# Fitting a minibinder to a Legionella hemerythrin-like protein

A tyrosine sits on a loop of our target, a hemerythrin-like domain-containing protein from Legionella, near a helix that carries a phenylalanine and a histidine side by side. A 72-residue helical minibinder faces this patch. All structures and shifts in binding here are computed, not measured.

Target: MSIYTFIKKDHRNVEELLAKIEKLEYDQIELRNDLFNKLQAKILVHSKAEEKIFYSPLQRFSLTEEEIKHAKEEHAKVEHMLERLSDSSLNGAGWFHLFTTMAATIRHHIREEESQIFEDAEVELSSEKAQEMEIAMKNEERKIEHNIHPHMR

Starting binder: SFERAASTLEQRFERTVAGGDLDPDVLEPLLARVGAVIEALVADTSNGDPAVRADVDRRLDILEYRIYRLLQ

Every change is made to the binder, and every design is compared with the template, meaning the best design so far.

1. What does Tyr65 to Arg do to predicted affinity? Result: it lowers it sharply. On binder helix 3, Tyr65 hydrogen-bonds to the backbone of target Leu24 and rests against Glu25, Tyr26, Ala93 and Phe96. With arginine, no reliable complex emerges, suggesting that the starting arrangement depends on the ring.

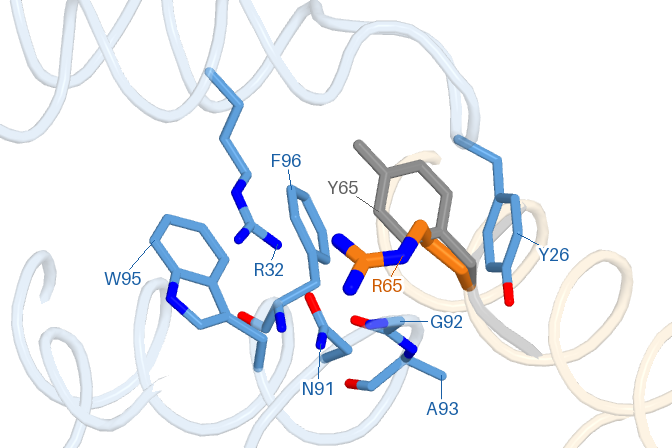
Tyr65 to Arg, overlaid on the template's pose near target Tyr26 and Phe96, with the old side chain gray, the new one orange and target residues blue. These views use one predicted model apiece and draw its polar contacts as dashes; the discussion ignores those that don't recur across predictions.

2. Is Glu64 to Phe predicted to enhance affinity, reduce it or be neutral? Result: strongly affinity-reducing. Glu64, on helix 3, leans on target Ala93, while the variant has no dependable placement. The starting pose may lack room for a rigid ring here.

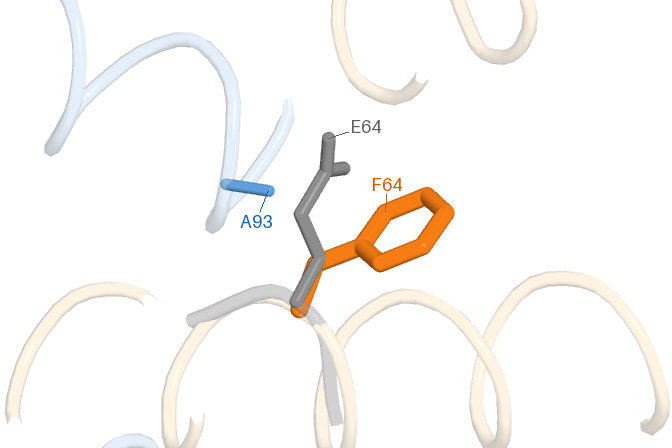
Glu64 to Phe, beside target Ala93.

3. Does Asp61 to Gly favour binding or disfavour it? Result: it greatly favours predicted binding, and this becomes the template. Asp61, on helix 3, hydrogen-bonds to target Tyr26 and the Ala93 backbone, whereas glycine only grazes them. The binder shifts, and its residues 64, 65 and 68 leave Ala93. Helix 2 joins in, with Ile38 against target Ala93 and His97, and Glu39 hydrogen-bonded to His97. Removing the side chain probably lets both helices settle, outweighing the lost bonds.

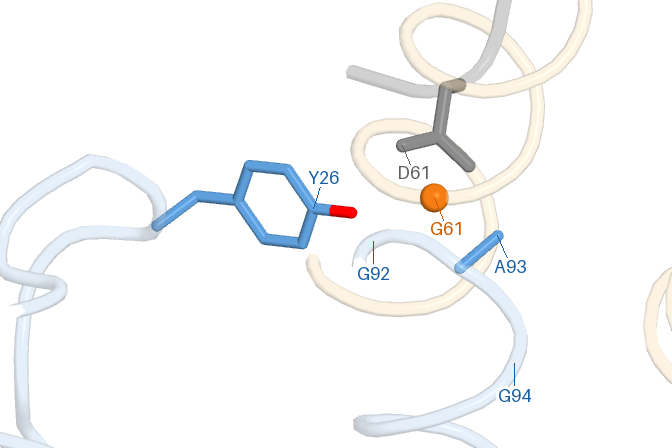
Asp61 to Gly, near target Tyr26 and Ala93.

4. Would Glu39 to Asp, Ile62 to Leu and Tyr68 to Val make a worse binder or a better one? Result: much worse, by prediction. In the template, Glu39 reaches target His97, Ile62 touches Tyr26, and Tyr68 hydrogen-bonds to Glu22 while covering Phe96 and Thr100. The variant docks unconvincingly, perhaps because aspartate and valine fall short.

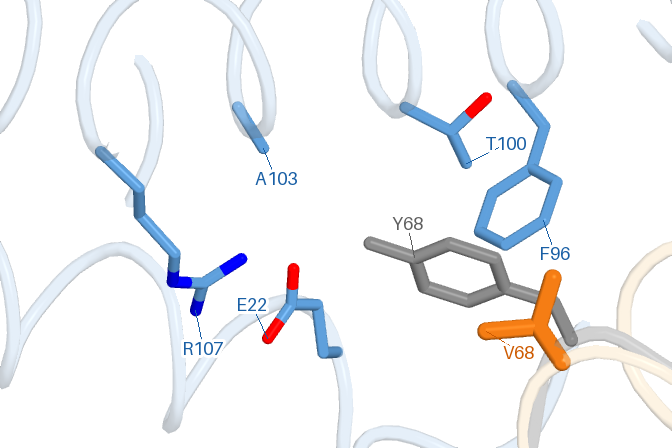
Tyr68 to Val, overlaid on the template's pose near target Glu22, Phe96 and Thr100.

5. Should we expect Ile38 to Tyr, Gly61 to Lys and Arg69 to Glu to leave binding intact? Result: expect a large change for the worse, with no trustworthy complex. Bulk at 38 and 61 could crowd target Ala93. Glutamate at 69, replacing a contact with target Lys23, also brings negative charge near target Glu25.

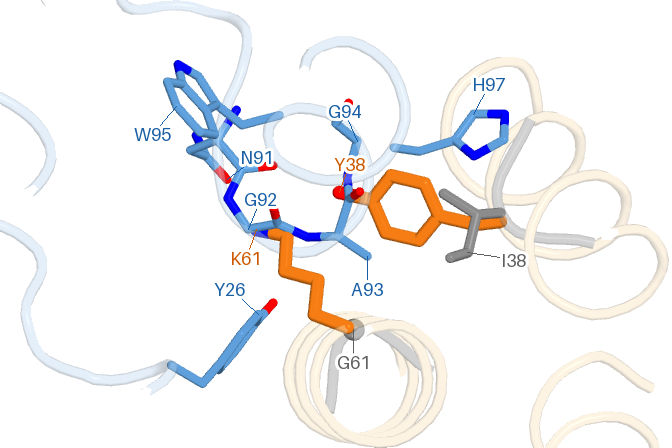
Ile38 to Tyr and Gly61 to Lys, overlaid on the template's pose near target Tyr26, Ala93 and His97.

6. Do Asp57 to Ser, Glu64 to Thr and Tyr68 to Arg reduce binding? Result: yes, predicted binding falls steeply. These helix 3 residues hydrogen-bond in the template to the target's Ala93 backbone, His97 and Glu22, respectively. Arginine might seem a natural partner for Glu22, but this combination finds no settled position.

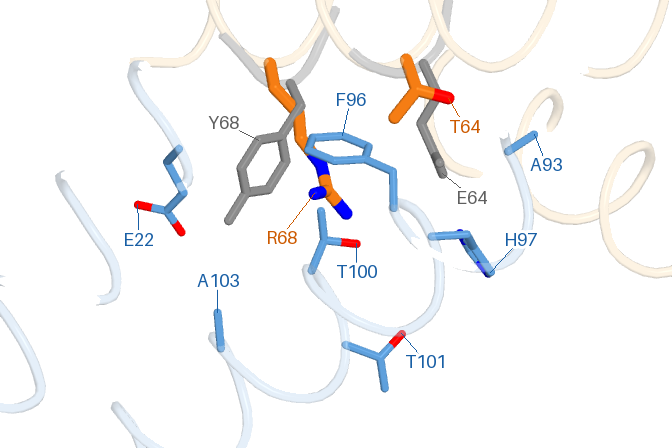
Tyr68 to Arg and Glu64 to Thr, overlaid on the template's pose near target Glu22, Phe96 and His97.

7. What do Glu3 to Gln, Ala6 to Val and Tyr65 to Arg do to affinity? Result: they raise predicted affinity, and all three enter the template. Positions 3 and 6, on helix 1, make no lasting target contact. Arg65 keeps tyrosine's bond to the target's Leu24 backbone and its contacts with Tyr26 and Phe96. Binder Asp57 and Arg58 now engage Tyr26 too, though Glu64 loses its bond to the His97 backbone. The arginine that fares badly in design 1 may be tolerated because the pose has shifted, but its share of the gain is unknown.

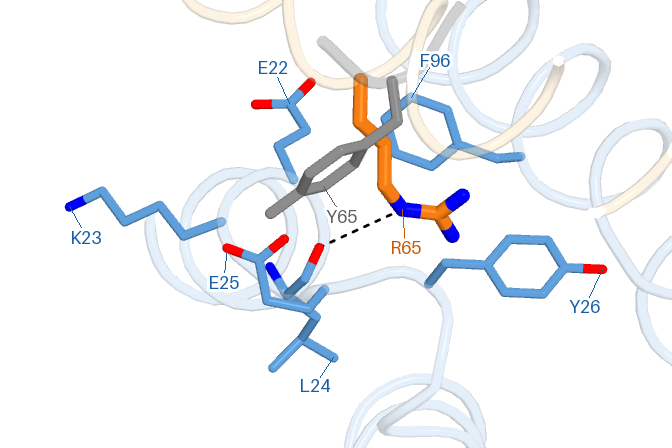
Tyr65 to Arg, near target Leu24, Tyr26 and Phe96.

8. How should we categorise Ala18 to Ser, Glu28 to Arg, Glu64 to Tyr and Arg69 to Gly? Result: affinity-enhancing in the prediction, and all four carry forward. Positions 18 and 28 stay off the target. Tyr64 retains glutamate's contacts with target Phe96 and His97 and adds packing and a hydrogen bond at Thr100. Gly69 gives up a salt bridge to target Glu25 and bonds to the Lys23 and Leu24 backbone. Tyr64 plausibly compensates, since the shifted pose offers its ring a broader surface than design 2 does, but it is not tested alone.

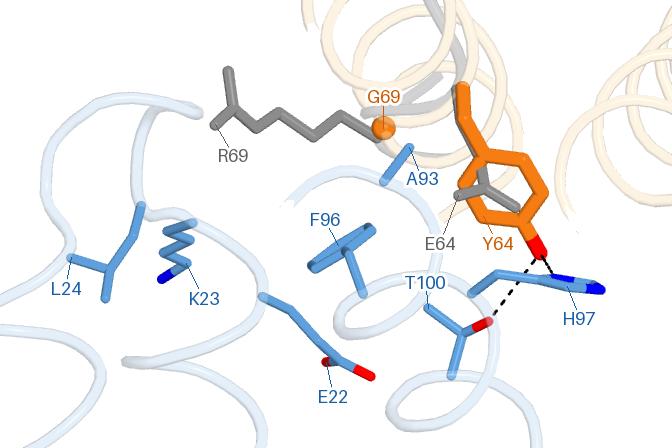
Glu64 to Tyr and Arg69 to Gly, near target Lys23, Phe96, His97 and Thr100.

9. Do Val42 to His, Gly61 to Leu, Tyr64 to Ala and Tyr68 to Leu favour binding? Result: they heavily disfavour it in the model. Position 42, on helix 2, still only brushes the target, while Leu61 packs against target Tyr26, Gly92, Ala93 and Phe96. However, both tyrosines' hydrogen bonds and Thr100 contacts disappear, as does binder Asp57's bond to Tyr26. The extra packing apparently cannot cover those losses.

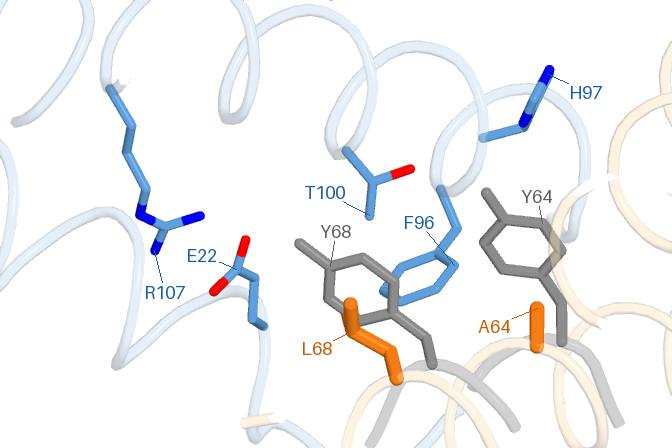
Tyr68 to Leu and Tyr64 to Ala, near target Glu22, Phe96 and Thr100.

10. Would Glu39 to Gln, Tyr64 to Glu, Arg65 to Trp and Tyr68 to Phe worsen binding or improve it? Result: predicted binding is far worse. Trp65 spreads across target Glu22, Tyr26, Phe96, Phe99 and Thr100. Yet Gln39 drops the hydrogen bond to target His97, Glu64 touches only His97, and Phe68 has no hydroxyl for Glu22. Binder Asp57 and Arg58 also let go of Tyr26. One large ring seems a poor trade for many well-placed contacts.

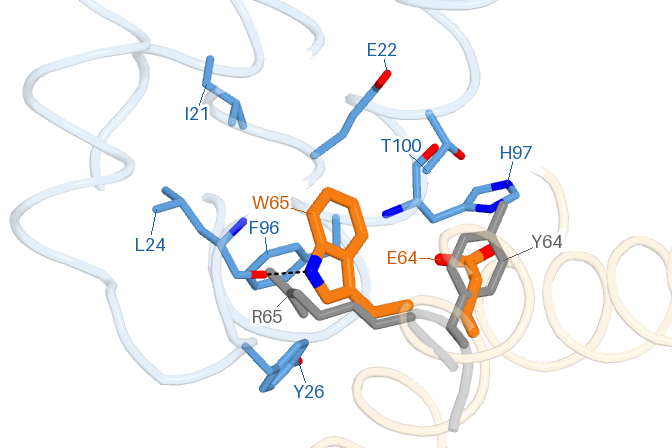
Arg65 to Trp and Tyr64 to Glu, near target Tyr26, Phe96 and His97.

11. Should Glu39 to Asn, Arg58 to Met and Tyr68 to Thr leave binding intact or alter it? Result: the prediction deteriorates badly, leaving the binder's position uncertain. Asparagine and threonine are polar, but may be too short to reach target His97 and Glu22 as the originals do. Methionine also replaces the arginine lying against target Tyr26.

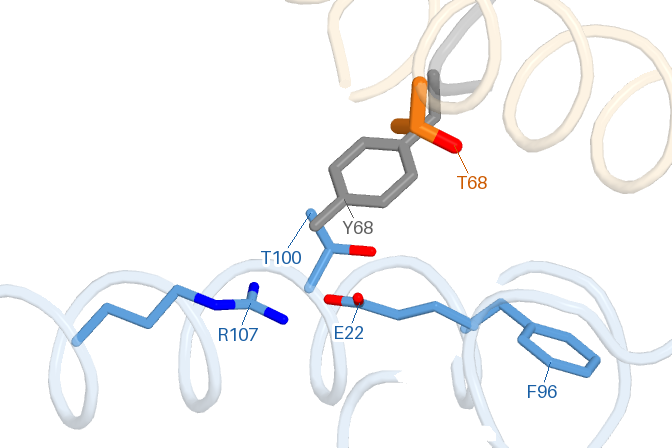
Tyr68 to Thr, near target Glu22, Phe96 and Thr100.

12. Does Gly35 to Ala reduce binding? Result: no, predicted binding holds about level, and the template keeps glycine. On helix 2, Gly35 skims target His97, while alanine's methyl group packs against it. That small addition seems to fit without paying off.

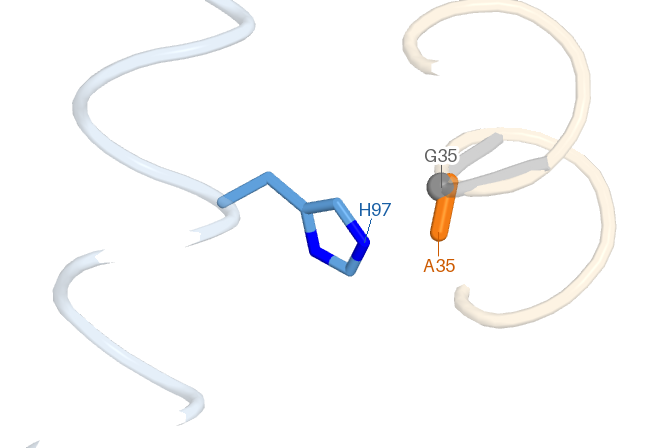
Gly35 to Ala, beside target His97.

13. What do Glu39 to Tyr, Asp57 to Ser and Tyr64 to Phe do to affinity? Result: computed affinity drops sharply, with no credible docking. Phenylalanine lacks the hydroxyl that suits target His97 and Thr100. Glu39's bond to His97 and Asp57's bonds to target Tyr26 and Ala93 are also at stake, so the cause is unresolved.

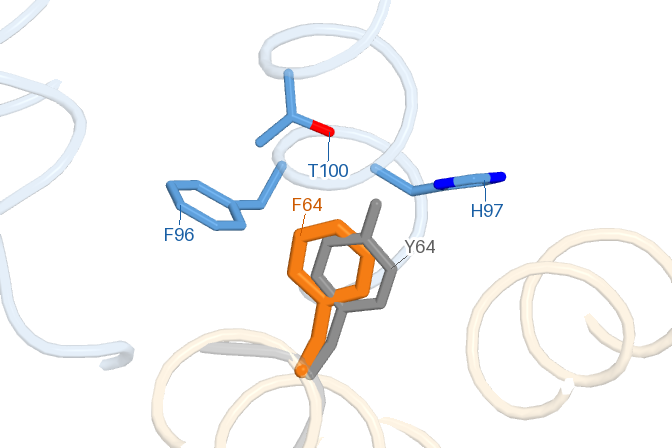
Tyr64 to Phe, overlaid on the template's pose near target Phe96, His97 and Thr100.

14. Are Gly35 to Ala, Glu39 to Met and Tyr68 to Pro enhancing, reducing or neutral? Result: strongly affinity-reducing in the model, which cannot place the binder reliably. Ala35 is harmless alone, so suspicion falls on the others. Methionine is a poor hydrogen-bond partner for target His97, and proline removes the ring over Phe96 and may distort helix 3.

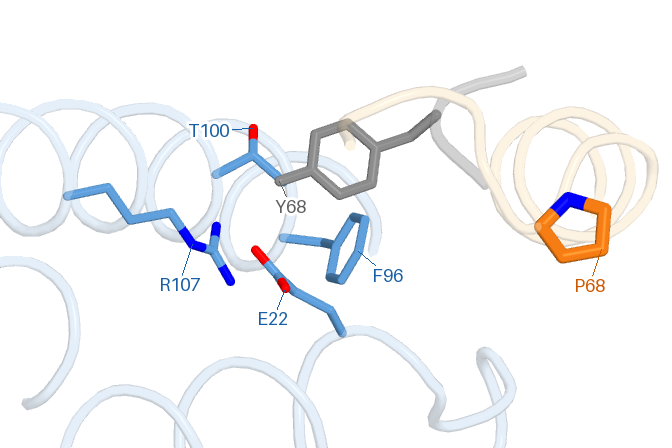
Tyr68 to Pro, overlaid on the template's pose near target Glu22, Phe96 and Thr100.

15. Do Gly35 to His, Asp57 to Met and Tyr68 to Val favour binding or disfavour it? Result: they markedly disfavour predicted binding, and no clear pose remains. Histidine may crowd target His97, while the two nonpolar replacements cannot reproduce the side-chain bonds to target Tyr26, Ala93 and Glu22.

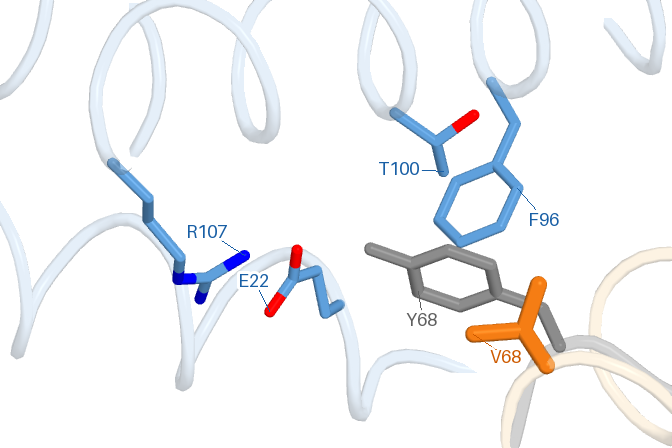
Tyr68 to Val, overlaid on the template's pose near target Glu22, Phe96 and Thr100.

16. Would Asp57 to Ala, Gly61 to Met and Ile62 to Asp bind worse or better? Result: much worse in the prediction, without a dependable complex. All three face target Tyr26. Together they remove a hydrogen-bonding group, fill the space glycine leaves and swap a hydrophobic contact for a charge, any of which could hurt.

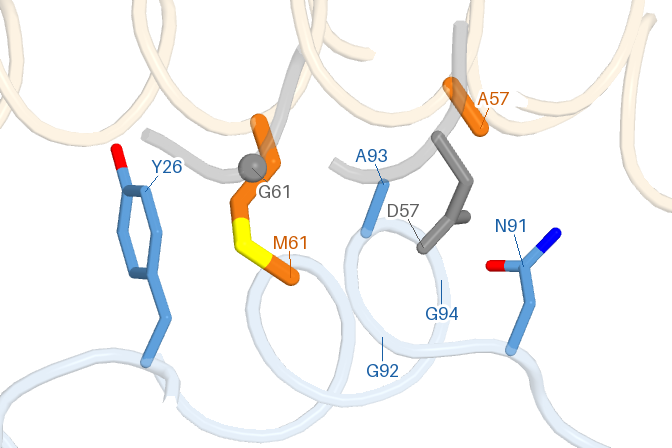
Asp57 to Ala and Gly61 to Met, near target Tyr26 and Ala93.

17. Should we expect Ile38 to Met, Arg58 to Glu and Leu60 to His to preserve binding? Result: expect a severe loss, with docking left in doubt. In the template, Ile38 packs against target Ala93 and His97, Arg58 meets Tyr26, and Leu60 grazes Ala93. These contacts do not reveal which change matters.

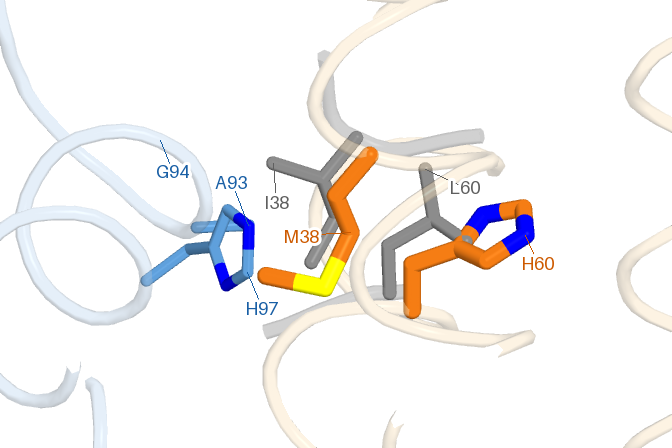
Ile38 to Met and Leu60 to His, near target Ala93 and His97.

18. Do Asp57 to Phe, Leu60 to Ile, Arg65 to Val and Tyr68 to Ser reduce binding? Result: yes, drastically by prediction, and no convincing arrangement appears. Phenylalanine cannot supply Asp57's bonds to target Tyr26 and Ala93, and the short side chains at 65 and 68 probably leave target Phe96 less covered.

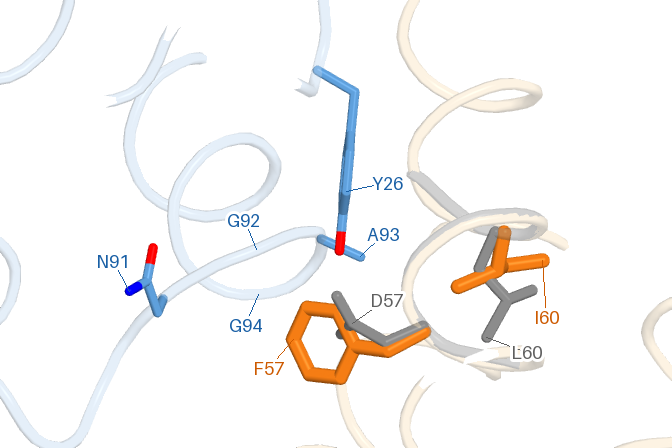
Asp57 to Phe and Leu60 to Ile, overlaid on the template's pose near target Tyr26 and Ala93.

19. What does Gly35 to Leu do to affinity? Result: it greatly lowers predicted affinity, and the binder has no well-defined placement. Since alanine fits here, the gap beside target His97 seems to hold a methyl group but little more.

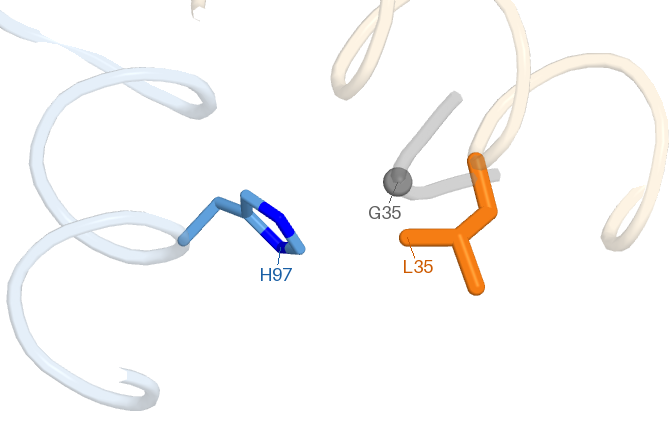
Gly35 to Leu, beside target His97.

The best overall is design 8, predicted to bind far better than the start, with a confidently modelled interface.

Final binder: SFQRAVSTLEQRFERTVSGGDLDPDVLRPLLARVGAVIEALVADTSNGDPAVRADVDRRLGILYRRIYGLLQ

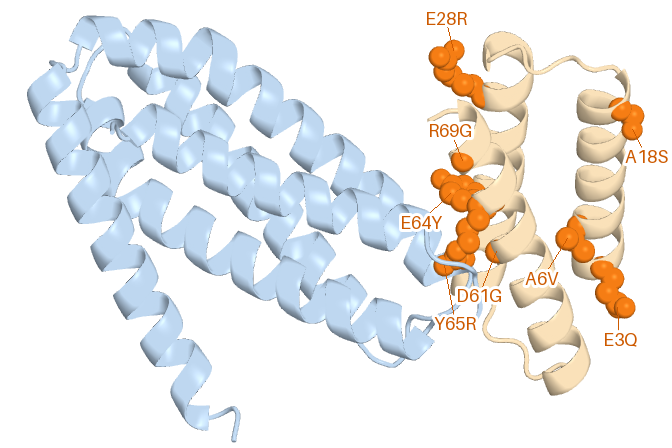
The final complex, with the target pale blue, the binder pale orange and side chains that differ from the start as orange spheres.

What does this target want? The predictions favour two helices fitted closely around its Ala93 and His97. Glycine at binder position 61 is the one change shown to help by itself, and position 35 suits glycine or alanine. On helix 2, hydrophobic Ile38 covers target Ala93 and His97, while Glu39 offers His97 a long hydrogen-bond partner.

On helix 3, the predictions favour tyrosines at 64 and 68. Their rings cover target Phe96 and Thr100, with Tyr64 bonding to His97 and Thr100, and Tyr68 to Glu22. Target Tyr26 takes a hydrogen bond from Asp57, which also holds the Ala93 backbone, and packs against Ile62 and the long side chains of Arg58 and Arg65.

The predictions argue against bulk at 35 or 61, shorter or nonpolar residues at 39 and 68, and losing the aspartate at 57. Most of that evidence comes from grouped changes, so the needs of individual positions remain inferences.